Designing a nanobody against a DUF86 domain-containing protein

Target, a DUF86 domain-containing protein from Methanosarcinales: MEIDQDVIESKLDIIERNLEFLDEFEYTDSEEFLGSYRGVQAAKYSLLEITECCIDIASHIIAVKSMGRAEEYRGMFHLLGEKGVIEKDLAERLGDLAGFRNLLVHRYGDVDNAVVLEMIQSELADVVEFERAVVRFVDRGQ

Starting nanobody, numbered sequentially: QVQLVESGGGLVQAEGSLRLSCLVSGDISDVLRIGWYRQAPGKQREFVARIYLGLPTKYADSVRGRFTISKDNSKKTLYLQMGSLQPEDTAVYYCRLLDRGRYWGQGTQVTVSS

Modelled complex:
Amino acid sequence: MEIDQDVIESKLDIIERNLEFLDEFEYTDSEEFLGSYRGVQAAKYSLLEITECCIDIASHIIAVKSMGRAEEYRGMFHLLGEKGVIEKDLAERLGDLAGFRNLLVHRYGDVDNAVVLEMIQSELADVVEFERAVVRFVDRGQ
Amino acid sequence: QVQLVESGGGLVQAEGSLRLSCLVSGDISDVLRIGWYRQAPGKQREFVARIYLGLPTKYADSVRGRFTISKDNSKKTLYLQMGSLQPEDTAVYYCRLLDRGRYWGQGTQVTVSS
Repeated sequence: MEIDQDVIESKLDIIERNLEFLDEFEYTDSEEFLGSYRGVQAAKYSLLEITECCIDIASHIIAVKSMGRAEEYRGMFHLLGEKGVIEKDLAERLGDLAGFRNLLVHRYGDVDNAVVLEMIQSELADVVEFERAVVRFVDRGQ
Repeated sequence: QVQLVESGGGLVQAEGSLRLSCLVSGDISDVLRIGWYRQAPGKQREFVARIYLGLPTKYADSVRGRFTISKDNSKKTLYLQMGSLQPEDTAVYYCRLLDRGRYWGQGTQVTVSS
């Protein structure tokens, strides 16, 4: 079974749309960000969409290439690392992103919005690294 | 730091053509994505066209068939050939590069008169 390039492209487009939006927070200081309820809510939703797309891409690759079974989203990135789709240290960092996604979904009010800003300004490089690894895997494995 | 400098904008009559250029300070042969966005007055910035590493080039529906994106790796330049221009294409056009970092140019104004 070959990876569906249209599925991958669709998810990468959603990630890019959200990365494009989040660029407006790249240089926002912490006080300004925390003082904007609308900005914080929009940023959290964009991070959720990005993270869900990464999980969807991982799920698709794992299923199509019969790479095994993961019990949770963190395990999916670990599995991609074990199978050589992504570097193992990237797999660990993406697992942390999956943990953050679970926090956003549960909506128990425990999300630290200063961490949201930190993720926007310093942790989204891991998403881009994931995208590059996926594109190269799809290109070589097809 | 990667720098992006757009040029080639201007005033053109409807049905006319323009070619935009984006000069990049770094290598563009292996970038994950490089492309064009535009922003009309009072509107949200929107996707126009982009080149992917290892995937097909993509165009917004509104420009497909009229615009062509290309790049010259040796000249470190991204191009947008715009044909059959309409007043609705009036916007500031921005170059965007995504690789390890995410970068925007300052933009170049395109004005299409009716």

All structures and effects on binding here are computed predictions, not measurements.

1. Engineered into the starting nanobody, our first parent sequence, p.Leu53Gly is predicted to loosen binding greatly. Leu53, in CDR2, only grazes target Arg132, Val135 and Arg136, yet the mutant cannot be placed reliably. Such light contacts hardly explain this; glycine may make the loop too flexible.

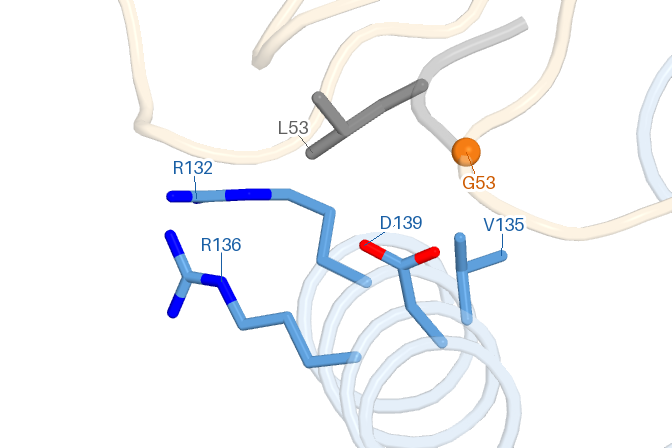
p.Leu53Gly near target Arg132, Val135 and Arg136, with the old side chain gray, the new orange and target residues blue. These views use one predicted model apiece and draw its polar contacts as dashes; only those that persist from model to model count as bonds in the text.

2. Consider p.Arg102Thr, in CDR3. Relative to the parent sequence, predicted affinity is sharply lowered. Arg102 lies against target Leu19 and forms salt bridges with target Asp23 and Glu26. Threonine has neither the reach nor the charge, which may be why no dependable complex emerges.

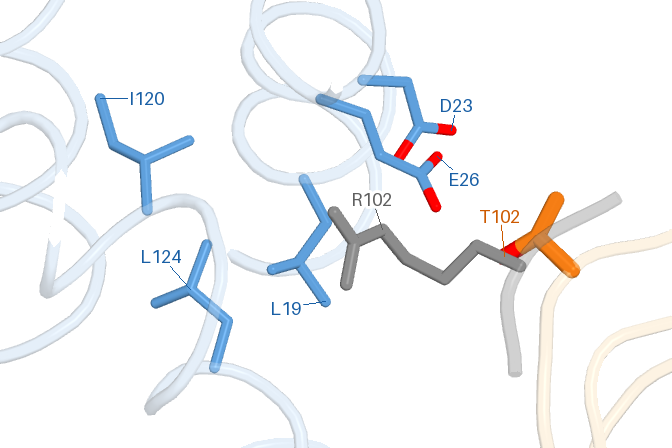
p.Arg102Thr near target Leu19, Asp23 and Glu26.

3. p.Gly54Tyr in CDR2: likely a much better binder than the parent sequence. Glycine scarcely reaches target Val135 and Asp139, whereas tyrosine rests against both and against target Arg136, plausibly filling vacant space. Binder Leu55 and Pro56 also gain contact with target Glu9. This mutant becomes the parent sequence.

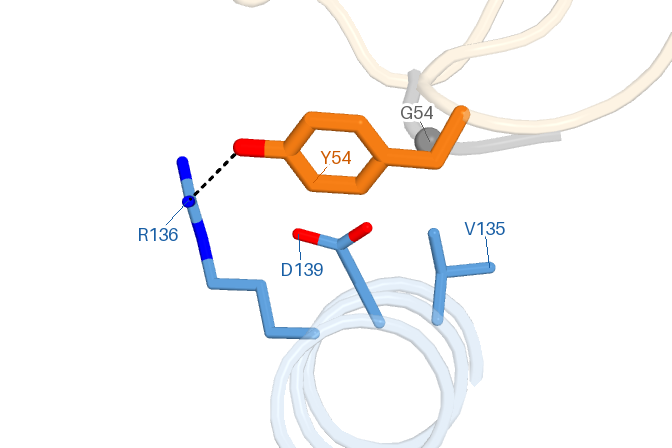
p.Gly54Tyr near target Val135, Arg136 and Asp139.

4. Introduced together, p.Arg33Pro and p.Arg102Pro are predicted to weaken binding severely, leaving no trustworthy pose. Arg33, in CDR1, pairs with target Glu16 and Glu131, and Arg102 with target Asp23. Proline removes these charges and constrains the backbone, though we cannot divide the blame between the sites.

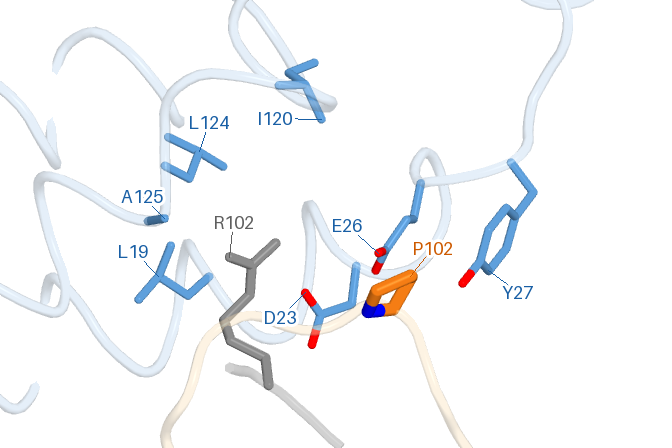
p.Arg102Pro, overlaid on the parent pose, near target Leu19 and Asp23.

5. Consider p.Arg50His with p.Tyr54Asn, both in CDR2. Predicted affinity falls far below that of the parent sequence. His50 loses arginine's salt bridge to target Asp13. Asn54 hydrogen-bonds to target Asp139 but gives up the ring's contact with target Val135 and Arg136. The new bond apparently cannot offset the combined losses.

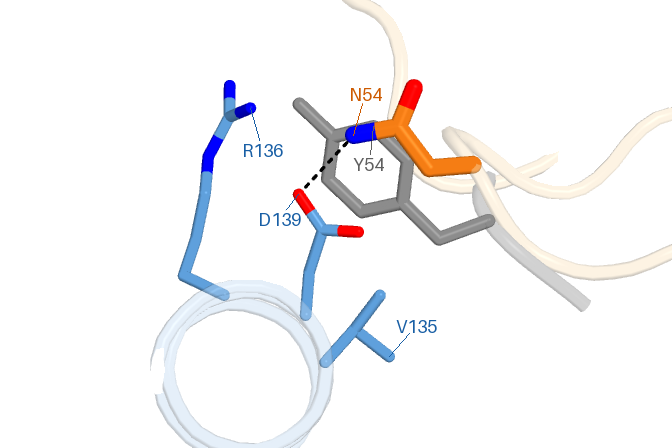
p.Tyr54Asn near target Val135, Arg136 and Asp139.

6. p.Tyr52Arg with p.Tyr54Gly in CDR2: likely a much poorer binder than the parent sequence. Arg52 trades a hydrogen bond to target Asp13 for salt bridges with target Glu9 and Asp13. However, Gly54 surrenders the packing gained in mutant 3, and binder Arg33 loses its bridge to target Glu16. The reversion may account for much of the drop, but arginine is not tested alone.

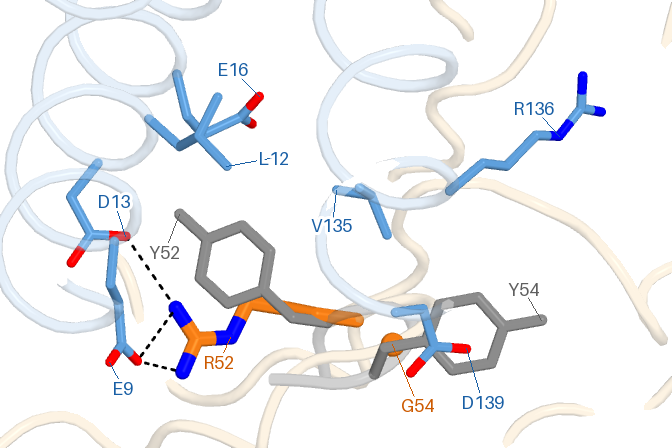
p.Tyr52Arg and p.Tyr54Gly near target Glu9, Asp13, Val135 and Asp139.

7. Engineered into the parent sequence, p.Leu55Ile greatly loosens predicted binding. Leu55, in CDR2, rests against target Glu9; with its isomer, the binder's position becomes uncertain. Since both are hydrophobic, shape is the likelier cause: isoleucine branches at the beta carbon, close to the backbone.

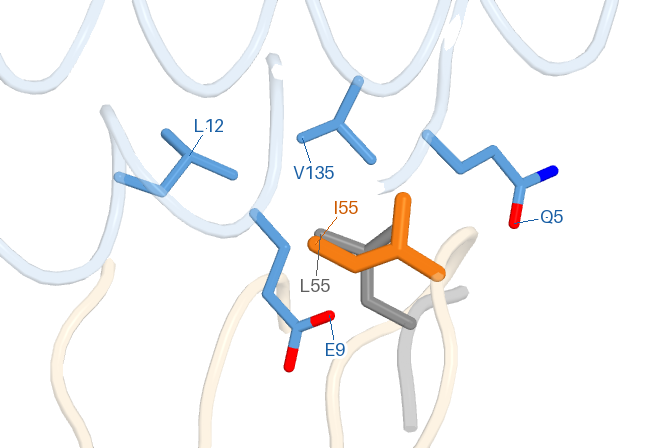
p.Leu55Ile near target Gln5, Glu9 and Leu12.

8. Consider p.Asp99Phe, in CDR3. Modelled affinity is much lower than for the parent sequence, and no reliable arrangement is found. Asp99 forms a salt bridge with target Arg132. A bulky, neutral ring cannot replace it, suggesting that this basic spot favors an acidic partner.

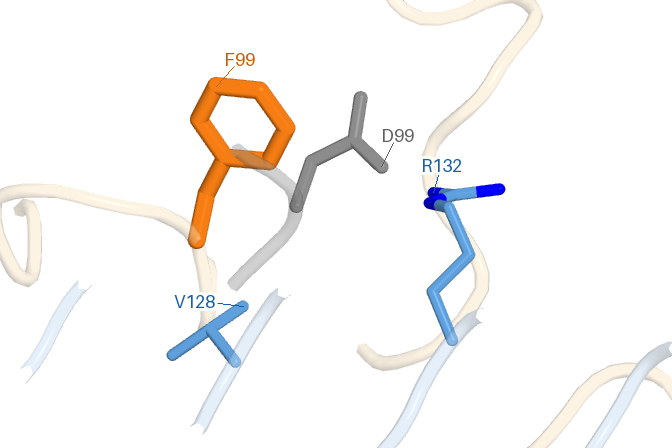
p.Asp99Phe, overlaid on the parent pose, near target Val128 and Arg132.

9. p.Arg33Tyr with p.Tyr52Trp: likely a better binder than the parent sequence. Tyr33 stays against target Glu16 but forfeits arginine's salt bridges. Trp52 retains a hydrogen bond to target Asp13 and spreads its larger ring over target Leu12, Glu16 and Glu131, while binder Arg50 gains a bridge to target Glu9. Broader packing may outweigh the lost charge, although neither substitution is isolated. Both enter the parent sequence.

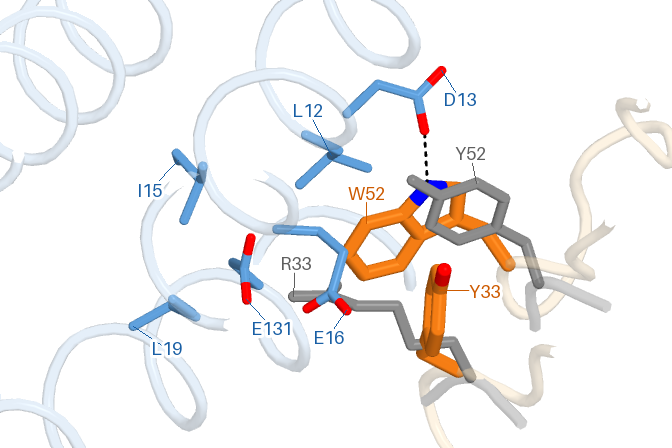
p.Arg33Tyr and p.Tyr52Trp near target Leu12, Asp13, Glu16 and Glu131.

10. Placed in this new parent sequence, p.Tyr33Glu is expected to loosen binding greatly. Where the ring lay against target Glu16, two negative charges now meet and probably repel. Hydrogen bonds from binder Tyr37 to target Glu16 and from binder Trp52 to target Asp13 also disappear.

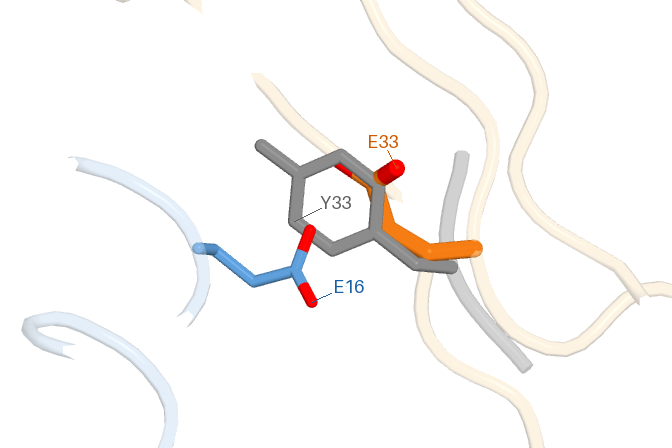
p.Tyr33Glu near target Glu16.

11. Consider p.Trp52Tyr with p.Leu55His. Relative to the parent sequence, computed affinity drops steeply. Tyr52 merely brushes target Leu12, Asp13 and Glu16, losing tryptophan's packing and hydrogen bond. His55 keeps contact with target Glu9 but loses target Gln5. Either retreat could contribute.

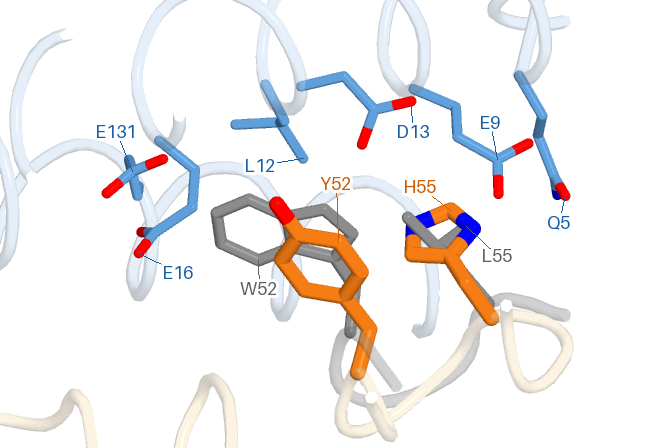
p.Trp52Tyr and p.Leu55His near target Gln5, Glu9, Leu12 and Asp13.

12. p.Leu32Lys in CDR1: likely a far poorer binder than the parent sequence, with no credible docked position. Leu32 nestles against target Val135, Glu131 and Arg132. Charged residues have nonpolar stems that suit leucine, whereas lysine would presumably bring an unwelcome positive charge beside target Arg132.

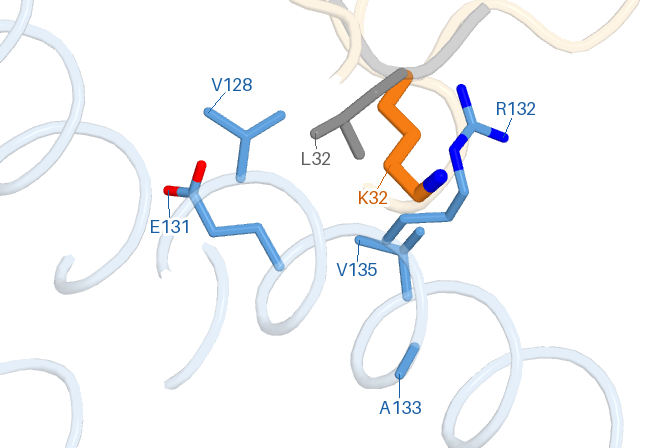
p.Leu32Lys, overlaid on the parent pose, near target Glu131, Arg132 and Val135.

13. Engineered into the parent sequence, p.Leu55Phe tightens predicted binding. Phenylalanine keeps leucine's contacts with target Gln5 and Glu9 and extends to target Ile8 and Leu12. It probably covers more hydrophobic helix surface while, like leucine, avoiding a beta branch. This mutant becomes the parent sequence.

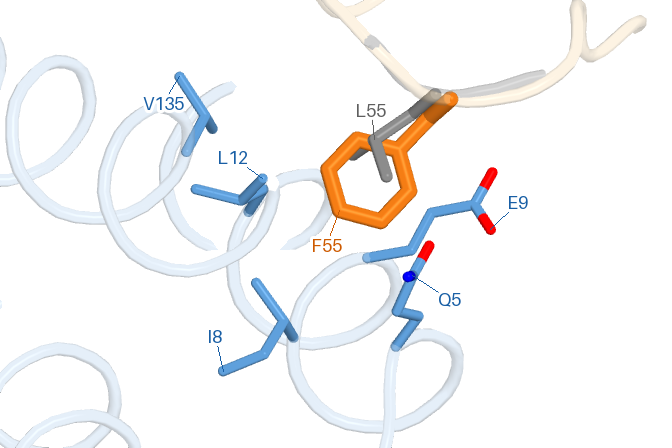
p.Leu55Phe near target Gln5, Ile8, Glu9 and Leu12.

14. Consider p.Arg50Phe with p.Trp52Met. Predicted affinity is greatly lowered relative to the parent sequence. Phe50 contacts target Glu16 but cannot make arginine's salt bridges to target Glu9 and Asp13. Met52 lies against target Glu9, abandoning tryptophan's packing and hydrogen bond. Together, these nonpolar residues seem to leave the acidic patch short of polar partners.

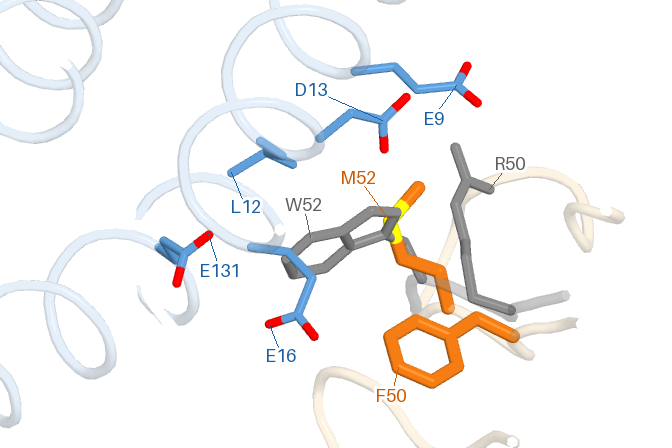
p.Arg50Phe and p.Trp52Met near target Glu9, Leu12, Asp13 and Glu16.

15. p.Phe55Val with p.Asp99Gly: likely a much weaker binder than the parent sequence, and the complex is no longer modelled with confidence. Valine is short and beta-branched where phenylalanine reaches target Ile8 and Leu12, and glycine cannot pair with target Arg132. Mutants 7 and 8 suggest that either could be responsible.

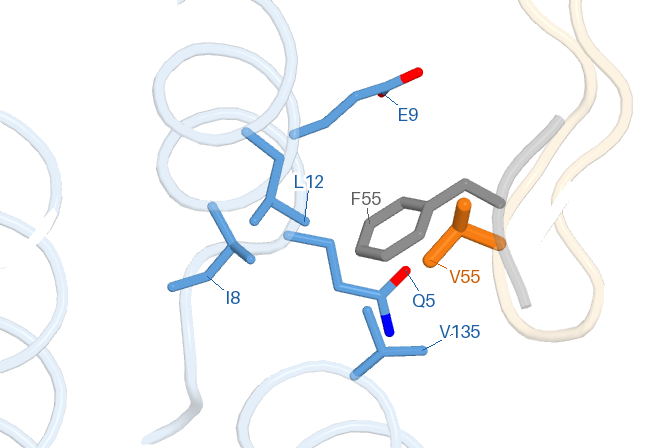
p.Phe55Val near target Gln5, Ile8, Glu9 and Leu12.

16. Introduced into the parent sequence, p.Tyr33Leu is predicted to loosen binding. Leucine sits against target Glu16 just as tyrosine does, so the contacts do not explain the decline. It is milder than with glutamate, consistent with leucine bringing no repelling charge.

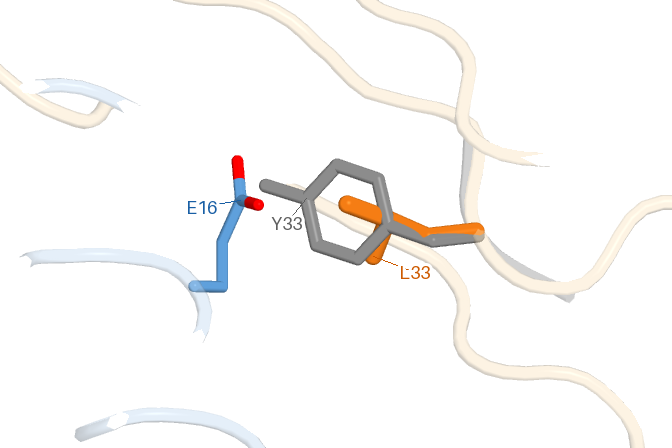
p.Tyr33Leu near target Glu16.

17. Consider p.Val31Glu, in CDR1. Expected affinity is far below that of the parent sequence, and the binding pose is uncertain. Val31 only skims target Arg132, which might seem a good partner for glutamate. The contacts offer no explanation; valine may help to shape the loop.

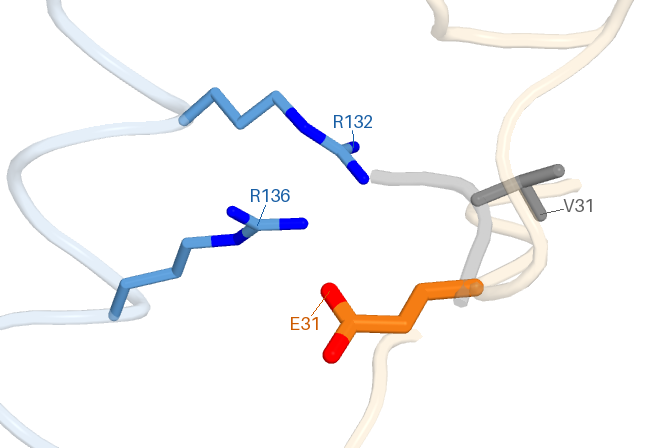
p.Val31Glu, overlaid on the parent pose, near target Arg132 and Arg136.

18. p.Asp30Pro in CDR1: likely a much poorer binder than the parent sequence. Asp30 takes part in a backbone hydrogen bond with target Arg132, whereas proline makes only glancing contact. Its rigid ring may disturb the geometry that this bond needs.

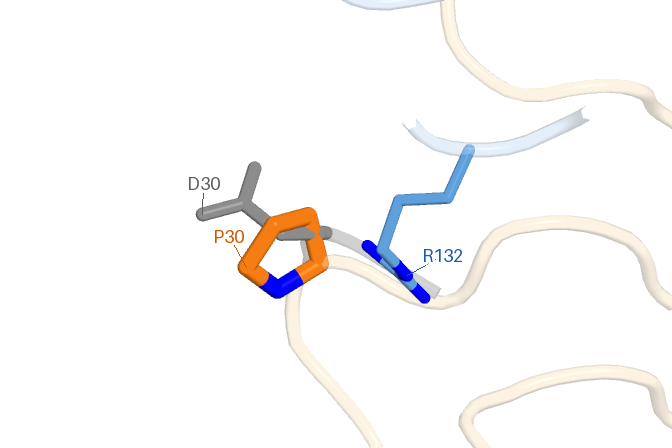
p.Asp30Pro near target Arg132.

The best design overall is mutant 13, which carries p.Arg33Tyr, p.Tyr52Trp, p.Gly54Tyr and p.Leu55Phe. Its interface is confidently modelled, and it is predicted to bind far better than the starting nanobody.

Final sequence: QVQLVESGGGLVQAEGSLRLSCLVSGDISDVLYIGWYRQAPGKQREFVARIWLYFPTKYADSVRGRFTISKDNSKKTLYLQMGSLQPEDTAVYYCRLLDRGRYWGQGTQVTVSS

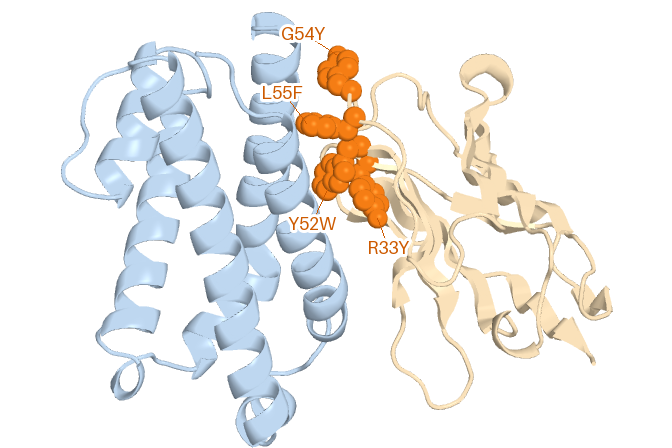
The final complex, with the target pale blue, the binder pale orange and the substituted side chains as orange spheres.

Against this helical target, the predictions favor large aromatic side chains in CDR2: Tyr54 over target Val135, Arg136 and Asp139, Phe55 over target Ile8 and Leu12, and, on evidence from paired substitutions, Trp52 across target Leu12, Glu16 and Glu131. They also favor binder Tyr33 beside target Glu16, and binder Leu32 and Leu53 against target Val135.

Around this packing, the preferred design matches charges. Binder Arg50 and Lys58 serve the target's Glu9 and Asp13 patch, binder Arg96 and Arg102 meet target Asp23, and binder Asp99 pairs with target Arg132. Framework Tyr37, Arg45 and Trp104 contact target Glu20, although they, Lys58 and Arg96 are never varied here.

In the binder, the predictions argue against glutamate at 31 or 33, lysine at 32, proline at 30, glycine at 53 or 54, beta branching at 55, and removing the charge at 99 or 102.